# Reading a Binding Site One Mutation at a Time: An Antibody Against an RDAC Family Protein

## The target and its site

The target is an RDAC family protein from the bacterium Traorella, possibly just one domain of it.

Target sequence: MAEINFSHIFDINQLFKKKEIDYSIHLFGGCSSCGAYLICEGETVERKQLEAIMNDYFKEKWLKVHLSDDLSLSVESLLK

The binder is an antibody Fv, a heavy and a light variable domain.

Starting binder: VH: QVQLVQSGAEVKKPGSSVKVSCKASGYTFSLYPINWVRQAPGQGLEWMGEILDLFDAVYYNEKFKAKATITADKSTSTAYMELSSLRSEDTAVYYCARIDHPQSLGLSYWGQGTTVTVSS VL: DIQMTQSPSSLSASVGDRVTITCRASQDVDSLLNWYQQKPGKAPKLLIYYKGYLASGVPSRFSGSGSGTDFTFTISSLQPEDIATYFCQQVLSSPWTFGGGTKVEIK

Predicted structure:
Amino acid sequence: MAEINFSHIFDINQLFKKKEIDYSIHLFGGCSSCGAYLICEGETVERKQLEAIMNDYFKEKWLKVHLSDDLSLSVESLLK
Amino acid sequence: QVQLVQSGAEVKKPGSSVKVSCKASGYTFSLYPINWVRQAPGQGLEWMGEILDLFDAVYYNEKFKAKATITADKSTSTAYMELSSLRSEDTAVYYCARIDHPQSLGLSYWGQGTTVTVSS
Amino acid sequence: DIQMTQSPSSLSASVGDRVTITCRASQDVDSLLNWYQQKPGKAPKLLIYYKGYLASGVPSRFSGSGSGTDFTFTISSLQPEDIATYFCQQVLSSPWTFGGGTKVEIK
Repeated sequence: MAEINFSHIFDINQLFKKKEIDYSIHLFGGCSSCGAYLICEGETVERKQLEAIMNDYFKEKWLKVHLSDDLSLSVESLLK
Repeated sequence: QVQLVQSGAEVKKPGSSVKVSCKASGYTFSLYPINWVRQAPGQGLEWMGEILDLFDAVYYNEKFKAKATITADKSTSTAYMELSSLRSEDTAVYYCARIDHPQSLGLSYWGQGTTVTVSS
Repeated sequence: DIQMTQSPSSLSASVGDRVTITCRASQDVDSLLNWYQQKPGKAPKLLIYYKGYLASGVPSRFSGSGSGTDFTFTISSLQPEDIATYFCQQVLSSPWTFGGGTKVEIK
């Protein structure tokens, strides 16, 4: 089952800070199957750009994420 | 600044219910979950569940799923927890709390606590 | 559920002493462990997150270490204002669970 865990949360937030992207990623309820979401904390960035940055990180974990209009995330496995 | 202010202490009889409120201010209420934590007298802390208003989503500790109902009202930036069919073991202090930031997952913002006493 | 076993349940020490509290998880929690301080009649206060990061405004005499299942919280030089009960908390998986607490007193 493809899931985002808290270690992924930590890494993506560090990546956003390093790239000076004023967003943070959050995990709801400690339940990775409940999904993750972003909060915009400053200047907006295009969703496709945020998605690409995150997927550059996640591809090495064999995961792919999709960022919806409401900034919710869904995840799928790149493994068969 | 971030503040969480809870409703006052309650003394209840067994079998009744109680609804505790937690009014949030100093941040965008819908974007951060409100967590509920209880502490029975002389005991440790137990996480009960959380509500994220952004998605109308509630997640419960299974231990409390039949006891507690967690809701929120975005228009008043207030979270609620209702405890049903109260028993003496439900006597505790109930806190609402919010995380500091996502990397910590640590609860830095706490309400003052609401003491619920269940006695016959 | 991940069980957190904290020891000792209480301790007494003198001002200036080094105080060490341990927390053991029933399964691997990586570094996803927090420490809280709670004074009587007050809500808990976050001291340490992600095993060893200090929360904002927390004095450097507080520290945390460990990983996996075994974690240690240290007060390098106990101060009178450190009289409190201390709790660990895992945040790897739901439900988030706390240790039973360690009451720290001054001799």

Residues are numbered straight along each chain, so the numbers won't match the usual antibody schemes.

The site mixes greasy and polar surface. Helical residues F6, I9, F10 and N13 form one side. Strand residues H26, F28, Y37 and I39 form another, with G29, G30 and the acidic E41 and D70 in nearby loops. In the starting model, the heavy chain covers most of the strands, while the light chain leans on F6 and F10.

Each mutant below is compared with the parent, meaning the best design so far. Every structure and every verdict here is computed, not measured in a lab.

## CDR-L2 by F10, CDR-H2 by F28

Light Y53, in CDR-L2, just grazes the target's F10. Following light Y53R, how does the binder compare with the parent in its binding to the target? It is predicted to bind worse, so the parent stays. The model finds no trustworthy placement for the mutant, so contacts can't explain the drop. Swapping an aromatic ring for a charged chain beside a phenylalanine may be part of it.

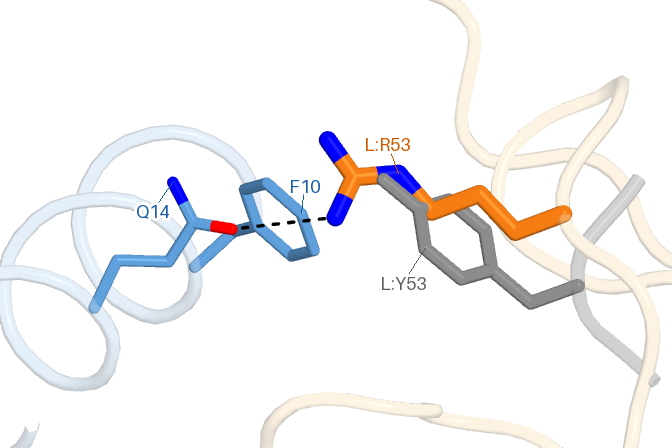
Light Y53R near the target's F10 and Q14, with the old side chain in gray, the new one in orange and the target in blue. These views use one predicted model apiece and draw its polar contacts as dashes; the text follows the consensus of the predictions, so the two can differ.

Heavy A57, in CDR-H2, rests its small side chain against the target's F28. Does heavy A57Q turn this into a better or a worse binder? Neither: predicted binding stays comparable, and the parent is kept. Q57 still lies against F28. It is longer than alanine, but its polar end probably gains little from a greasy ring.

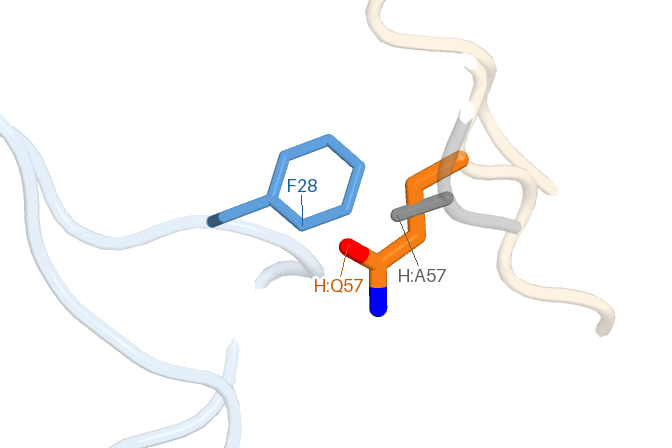
Heavy A57Q beside the target's F28.

Two heavy-chain mutations come next, P33G and Y59Q. P33 in CDR-H1 lightly touches F28 and Y37, while Y59 in CDR-H2 packs against G29 and C34. Is the double mutant worth synthesizing if the goal is tighter binding? Probably not, as predicted binding looks unchanged and the parent remains. G33 makes no lasting contact, but Q59 reaches F28 and G29, and light V91 and W96 now pack on F6. Those new contacts may offset what is lost.

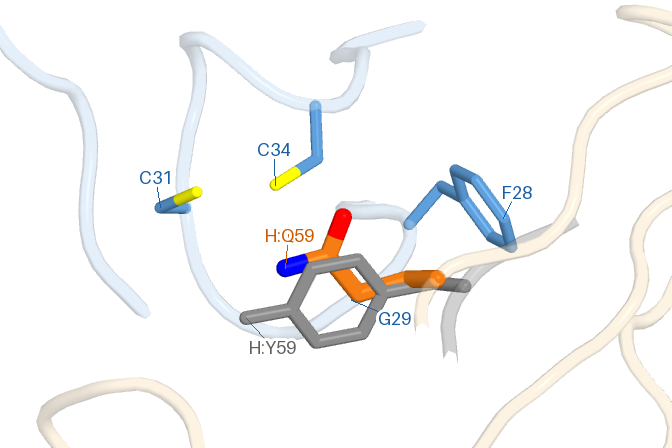
Heavy Y59Q with the target's F28, G29, C31 and C34.

## The CDR-H3 tip, CDR-L3 and the F28 patch

Heavy P102, near the tip of CDR-H3, packs on the target's H26. Light L92, in CDR-L3, has no lasting contact with the target. With heavy P102I and light L92N together, how does the mutant compare with the parent? It is expected to bind worse, and the parent stays. No reliable pose emerges, so the contacts don't say why, or which mutation matters more.

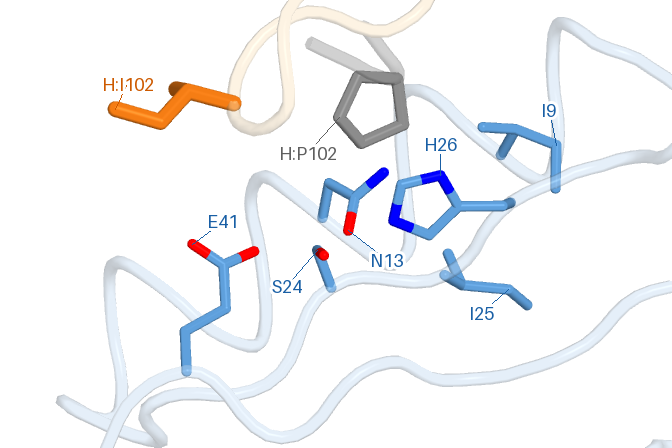
Heavy P102I laid onto the earlier design's pose, near the target's I9, N13, S24, I25, H26 and E41.

Position 57 returns, this time with heavy A57L alongside light L92F. As before, A57 sits on F28 and L92 has no steady partner. Better binder or worse? Better, by prediction, and this mutant becomes the new parent. L57 packs on F28, while F92 only skims G30. Leucine's larger greasy side chain probably suits F28, but the two mutations arrive together, so the gain can't be assigned to either.

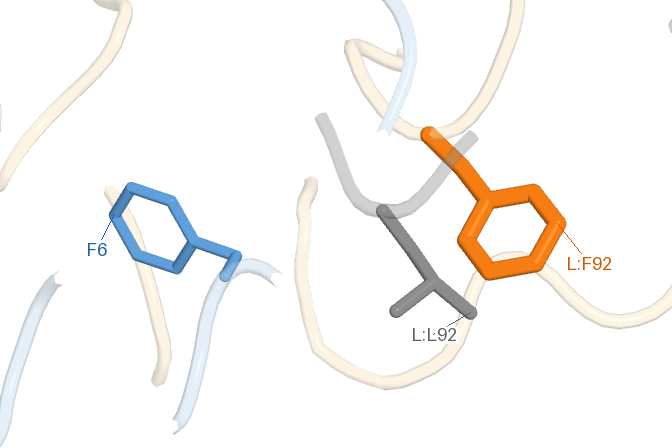
Light L92F near the target's F6.

Now the parent's heavy L52, which packs on F28 and Y37, and its heavy L57, on F28, change together: L52T and L57M. Would this mutant be worth making for tighter binding? No; it is predicted to bind far worse, and the parent holds. The model gives no dependable pose. Threonine is smaller and more polar than leucine, so lost greasy contact at position 52 is a plausible cause, though the pair isn't separated.

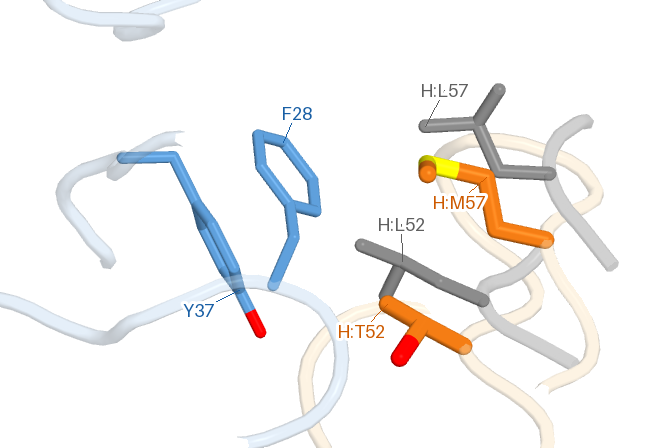
Heavy L52T and L57M near the target's F28 and Y37.

## From F10 across to Y37 and H26

Light Y53R gets a second look, because the parent has changed and Y53 now packs more firmly on F10. How does the mutant compare this time? Its predicted binding is about equal, so the parent is not replaced. R53 only lightly touches F10 and Q14. The weaker contact seems to cost little here, a reminder that a mutation's effect can depend on the design around it.

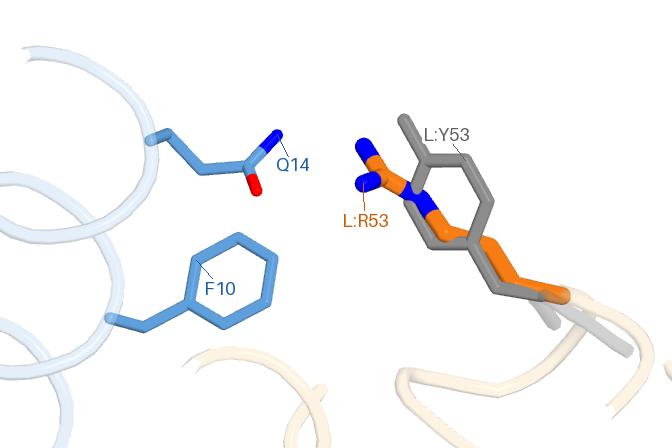
Light Y53R with the old binder laid onto the new pose, near the target's F10 and Q14.

Heavy L54 in CDR-H2 packs on the target's Y37. Light S94 in CDR-L3 pairs with G30 through a backbone-to-backbone hydrogen bond. Do heavy L54I and light S94R together make a better or a worse binder? A much worse one, according to the prediction, and the parent stays. There is no reliable pose to inspect. Arginine is far bulkier than serine and may crowd the spot near G30, but the share owed to L54I is unknown.

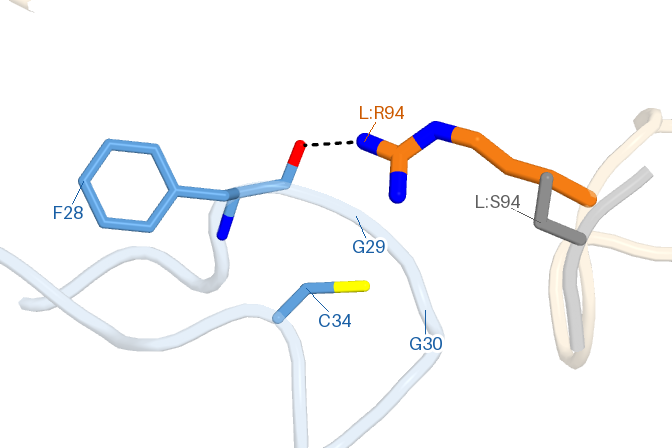
Light S94R near the target's F28, G29, G30 and C34.

Heavy Y32, in CDR-H1, packs on H26 and I39 and hydrogen-bonds to E41, while heavy L57 covers F28. Is a mutant carrying heavy Y32V and L57E worth synthesizing? No, it is expected to bind far worse, so the parent carries on. Again no pose can be trusted. One likely problem is that glutamate sets a charge against greasy F28; losing tyrosine's ring and hydroxyl could hurt too.

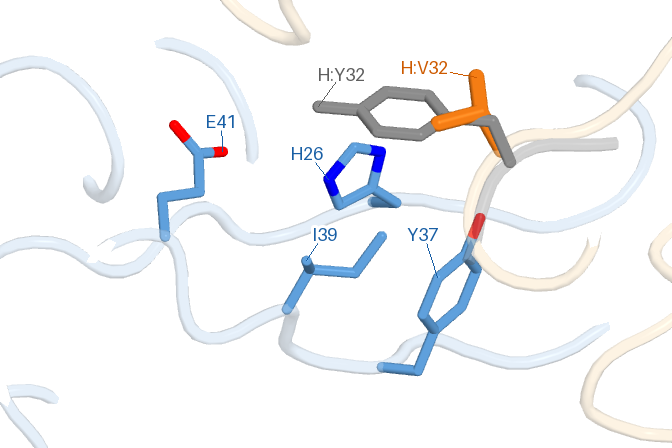
Heavy Y32V with the target's H26, Y37, I39 and E41.

## CDR-H3 and the light chain over F6 and F10

Heavy I99, in CDR-H3, merely brushes H26, and light Y53 packs on F10. Following heavy I99M plus light Y53R, how does the binder compare with the parent? It is predicted to bind far better and becomes the new parent. M99 now packs on F6, and R53 stays on F10. Heavy H101 picks up H26, heavy L105 picks up F10 and light L32 picks up N5, while heavy Y32 loses its bond to E41 and heavy Q103 its contact with N13. Since Y53R alone made little difference in the previous parent, M99 probably matters, through its longer, greasy reach to F6. Whether it needs R53 as a partner is untested.

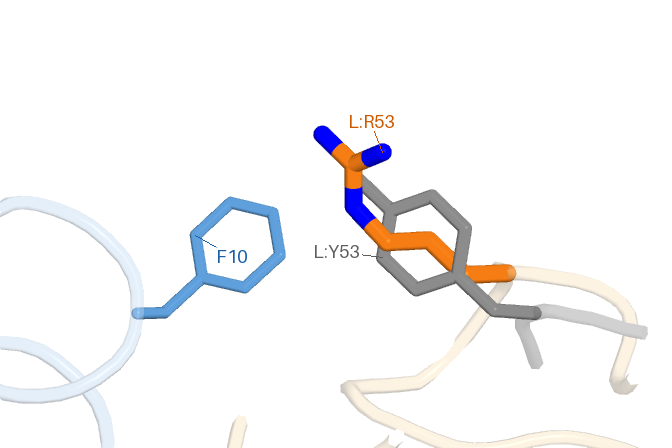
Light Y53R beside the target's F10.

Heavy L105, also in CDR-H3, now packs on both F6 and F10. Does heavy L105P improve or weaken the binder? Neither, by prediction; binding stays comparable and the parent remains. P105 keeps F6 but lets go of F10. Nearby, heavy P102 trades N13 for I9 and H26, Q103 gains F10, and H101 leaves H26. This reshuffling may balance out.

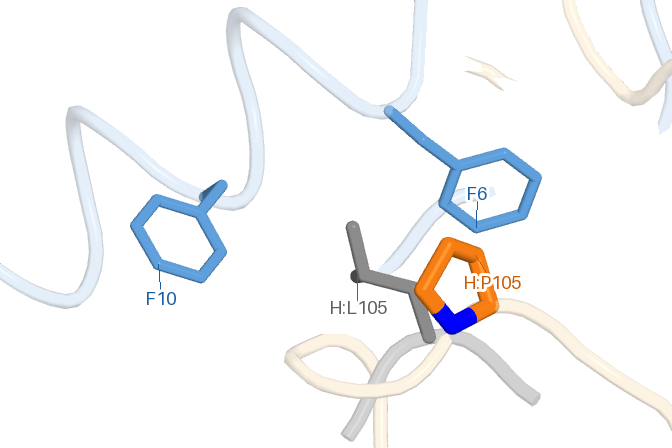
Heavy L105P near the target's F6 and F10.

On the light chain, L32 in CDR-L1 packs on N5, F6 and S7, and R53 in CDR-L2 packs on F10. Would light L32F plus R53S be worth making? No, predicted binding is far worse, and the parent is unchanged. F32 keeps only F6, and S53 touches nothing steadily. Heavy P102 swaps N13 for H26, while M99 loses F6 and H101 loses H26. Serine is probably too short to replace arginine's contact with F10, though the L32F share can't be split out.

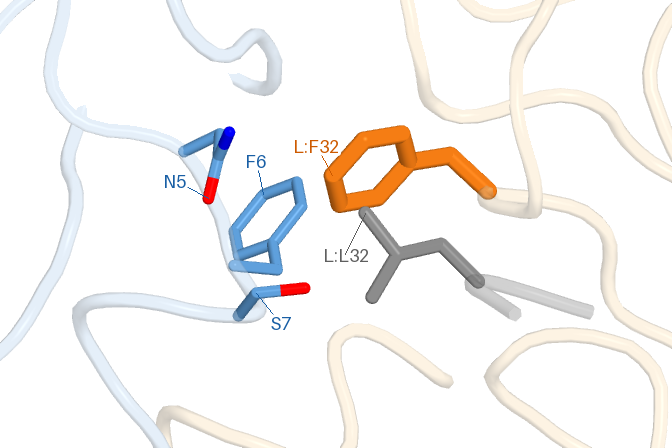
Light L32F with the target's N5, F6 and S7.

## CDR-H2 around F28, G29 and Y37

Heavy E50 packs on F28, and its side chain hydrogen-bonds to the backbone of G29. Heavy V58 lightly touches F28. With heavy E50D and V58P, how does the mutant compare with the parent? Its predicted binding is far worse, and the parent stays. The pose is too uncertain to read. Aspartate has the same charge as glutamate but is shorter, so it may not reach G29; proline's stiffness may also disturb the loop.

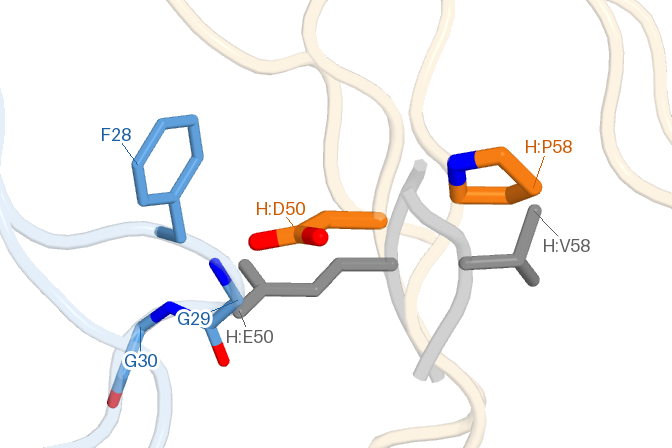
Heavy E50D and V58P near the target's F28, G29 and G30.

Heavy L54 on Y37, and heavy Y59 on F28 and G30, are the next pair to change: L54P and Y59W. A better binder, or a worse one? Much worse, the prediction says, leaving the parent in place. Contacts offer no explanation, as no pose is reliable. A rigid proline within CDR-H2 is one suspect, and tryptophan's extra bulk is another.

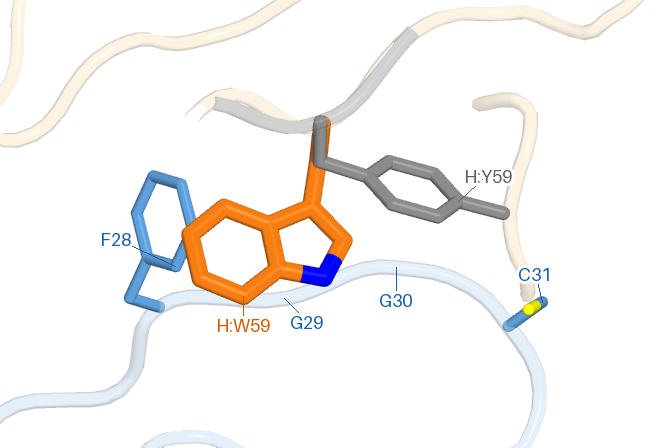
Heavy Y59W laid onto the earlier design's pose, near the target's F28, G29, G30 and C31.

## CDR-H3 at I9 and H26, CDR-H2 at Y37

Heavy H101 packs on I9 and H26, and its side chain hydrogen-bonds to the backbone of I25. Is heavy H101L worth synthesizing for tighter binding? Yes, likely so: it is predicted to bind better, and it becomes the new parent. L101 gives up the hydrogen bond but keeps I9 and H26. A greasy side chain probably suits I9 well enough to outweigh the lost bond.

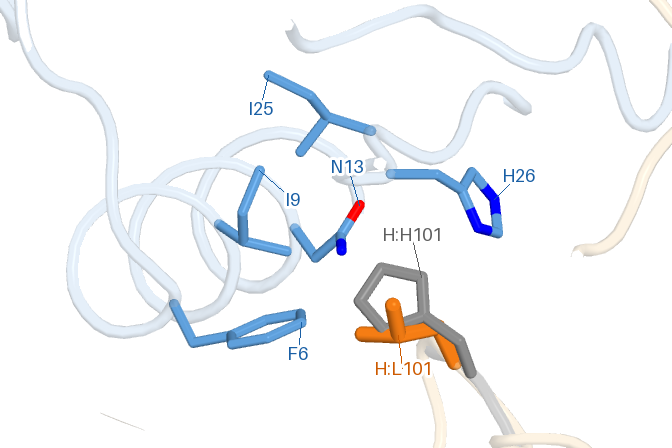
Heavy H101L with the target's F6, I9, N13, I25 and H26.

What if that position goes back, with heavy L101H, while heavy L105I is added? L101 sits on I9 and H26, and L105 on F6 and F10. Compared with the parent, this mutant is expected to bind worse, so it is not carried forward. H101 lands on F6 and H26, missing I9, and I105 keeps F6 but not F10. Light D30 also loses a hydrogen bond to S7. The drop fits the preceding comparison, where histidine was the weaker choice at 101; what L105I adds is unclear.

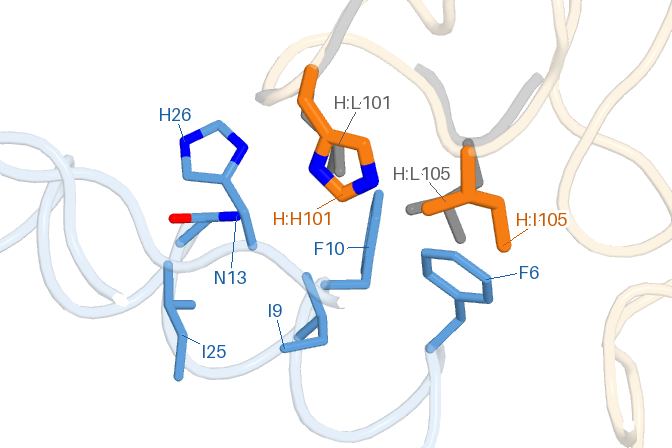
Heavy L101H and L105I near the target's F6, I9, F10, N13, I25 and H26.

Heavy F55 in CDR-H2 packs on Y37, D70 and S72, next to L57 on F28. Do heavy F55N and L57I together give a better or a worse binder? A far worse one, by prediction, and the parent stands. N55 only skims F28, I57 still packs on F28, and heavy L54 loses Y37. Small, polar asparagine probably can't replace phenylalanine's broad aromatic contact, though L57I may contribute.

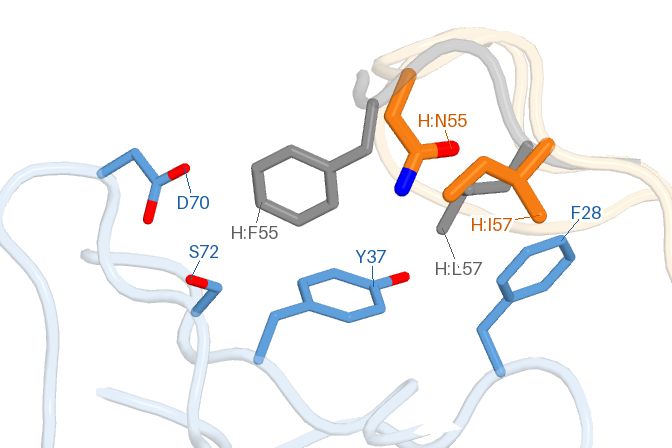
Heavy F55N and L57I with the target's F28, Y37, D70 and S72.

## What this target wants from a binder

The best design carries heavy A57L, I99M and H101L with light Y53R and L92F. It is predicted to bind far better than the starting antibody.

Final binder: VH: QVQLVQSGAEVKKPGSSVKVSCKASGYTFSLYPINWVRQAPGQGLEWMGEILDLFDLVYYNEKFKAKATITADKSTSTAYMELSSLRSEDTAVYYCARMDLPQSLGLSYWGQGTTVTVSS VL: DIQMTQSPSSLSASVGDRVTITCRASQDVDSLLNWYQQKPGKAPKLLIYYKGRLASGVPSRFSGSGSGTDFTFTISSLQPEDIATYFCQQVFSSPWTFGGGTKVEIK

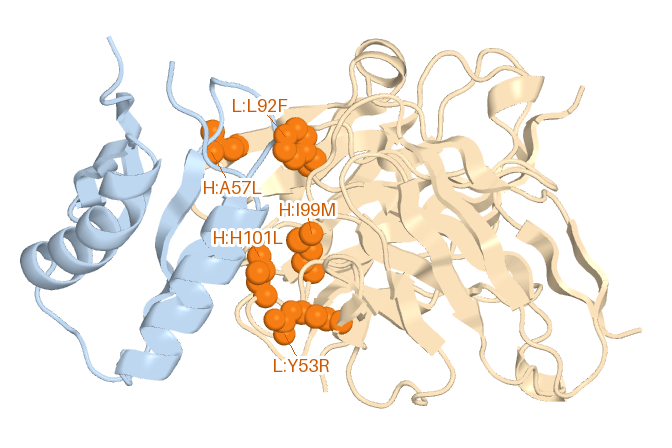
The whole final complex, with the target in pale blue, the binder in pale orange and the side chains that differ from the start as orange spheres.

The predictions favor a greasy heavy-chain surface over F28 and Y37. L52, L54, F55 and L57 supply it, and every mutant that changes one of these leucines or F55 is predicted to bind far worse. Each of those mutants carries a second mutation, so the warning is strong for the patch but softer for any one position. At 57, glutamine merely matches alanine, while leucine arrives in an improved pair.

Some polarity belongs here too. E50 reaches the backbone of G29, and Y32 combines an aromatic ring with a hydroxyl near H26, I39 and E41. Keeping both looks wise, though each was changed only alongside another residue.

In CDR-H3, the predictions favor greasy side chains: leucine over histidine at 101, against I9 and H26, and probably methionine at 99, against F6. Position 105 seems more forgiving, since proline alone makes little difference.

On the light chain, L32 by F6 and a side chain at 53 long enough to reach F10 look useful. Arginine at 53 depends on its surroundings: worse in the starting design, neutral in the next parent, and part of a much better pair with M99. Near G30, a small residue such as S94 looks safer than a bulky, charged one.

What to avoid, then, is charge against F28, short polar replacements in the greasy patch, and proline within CDR-H2. These are patterns in predictions, and whether any of these antibodies really binds remains unknown.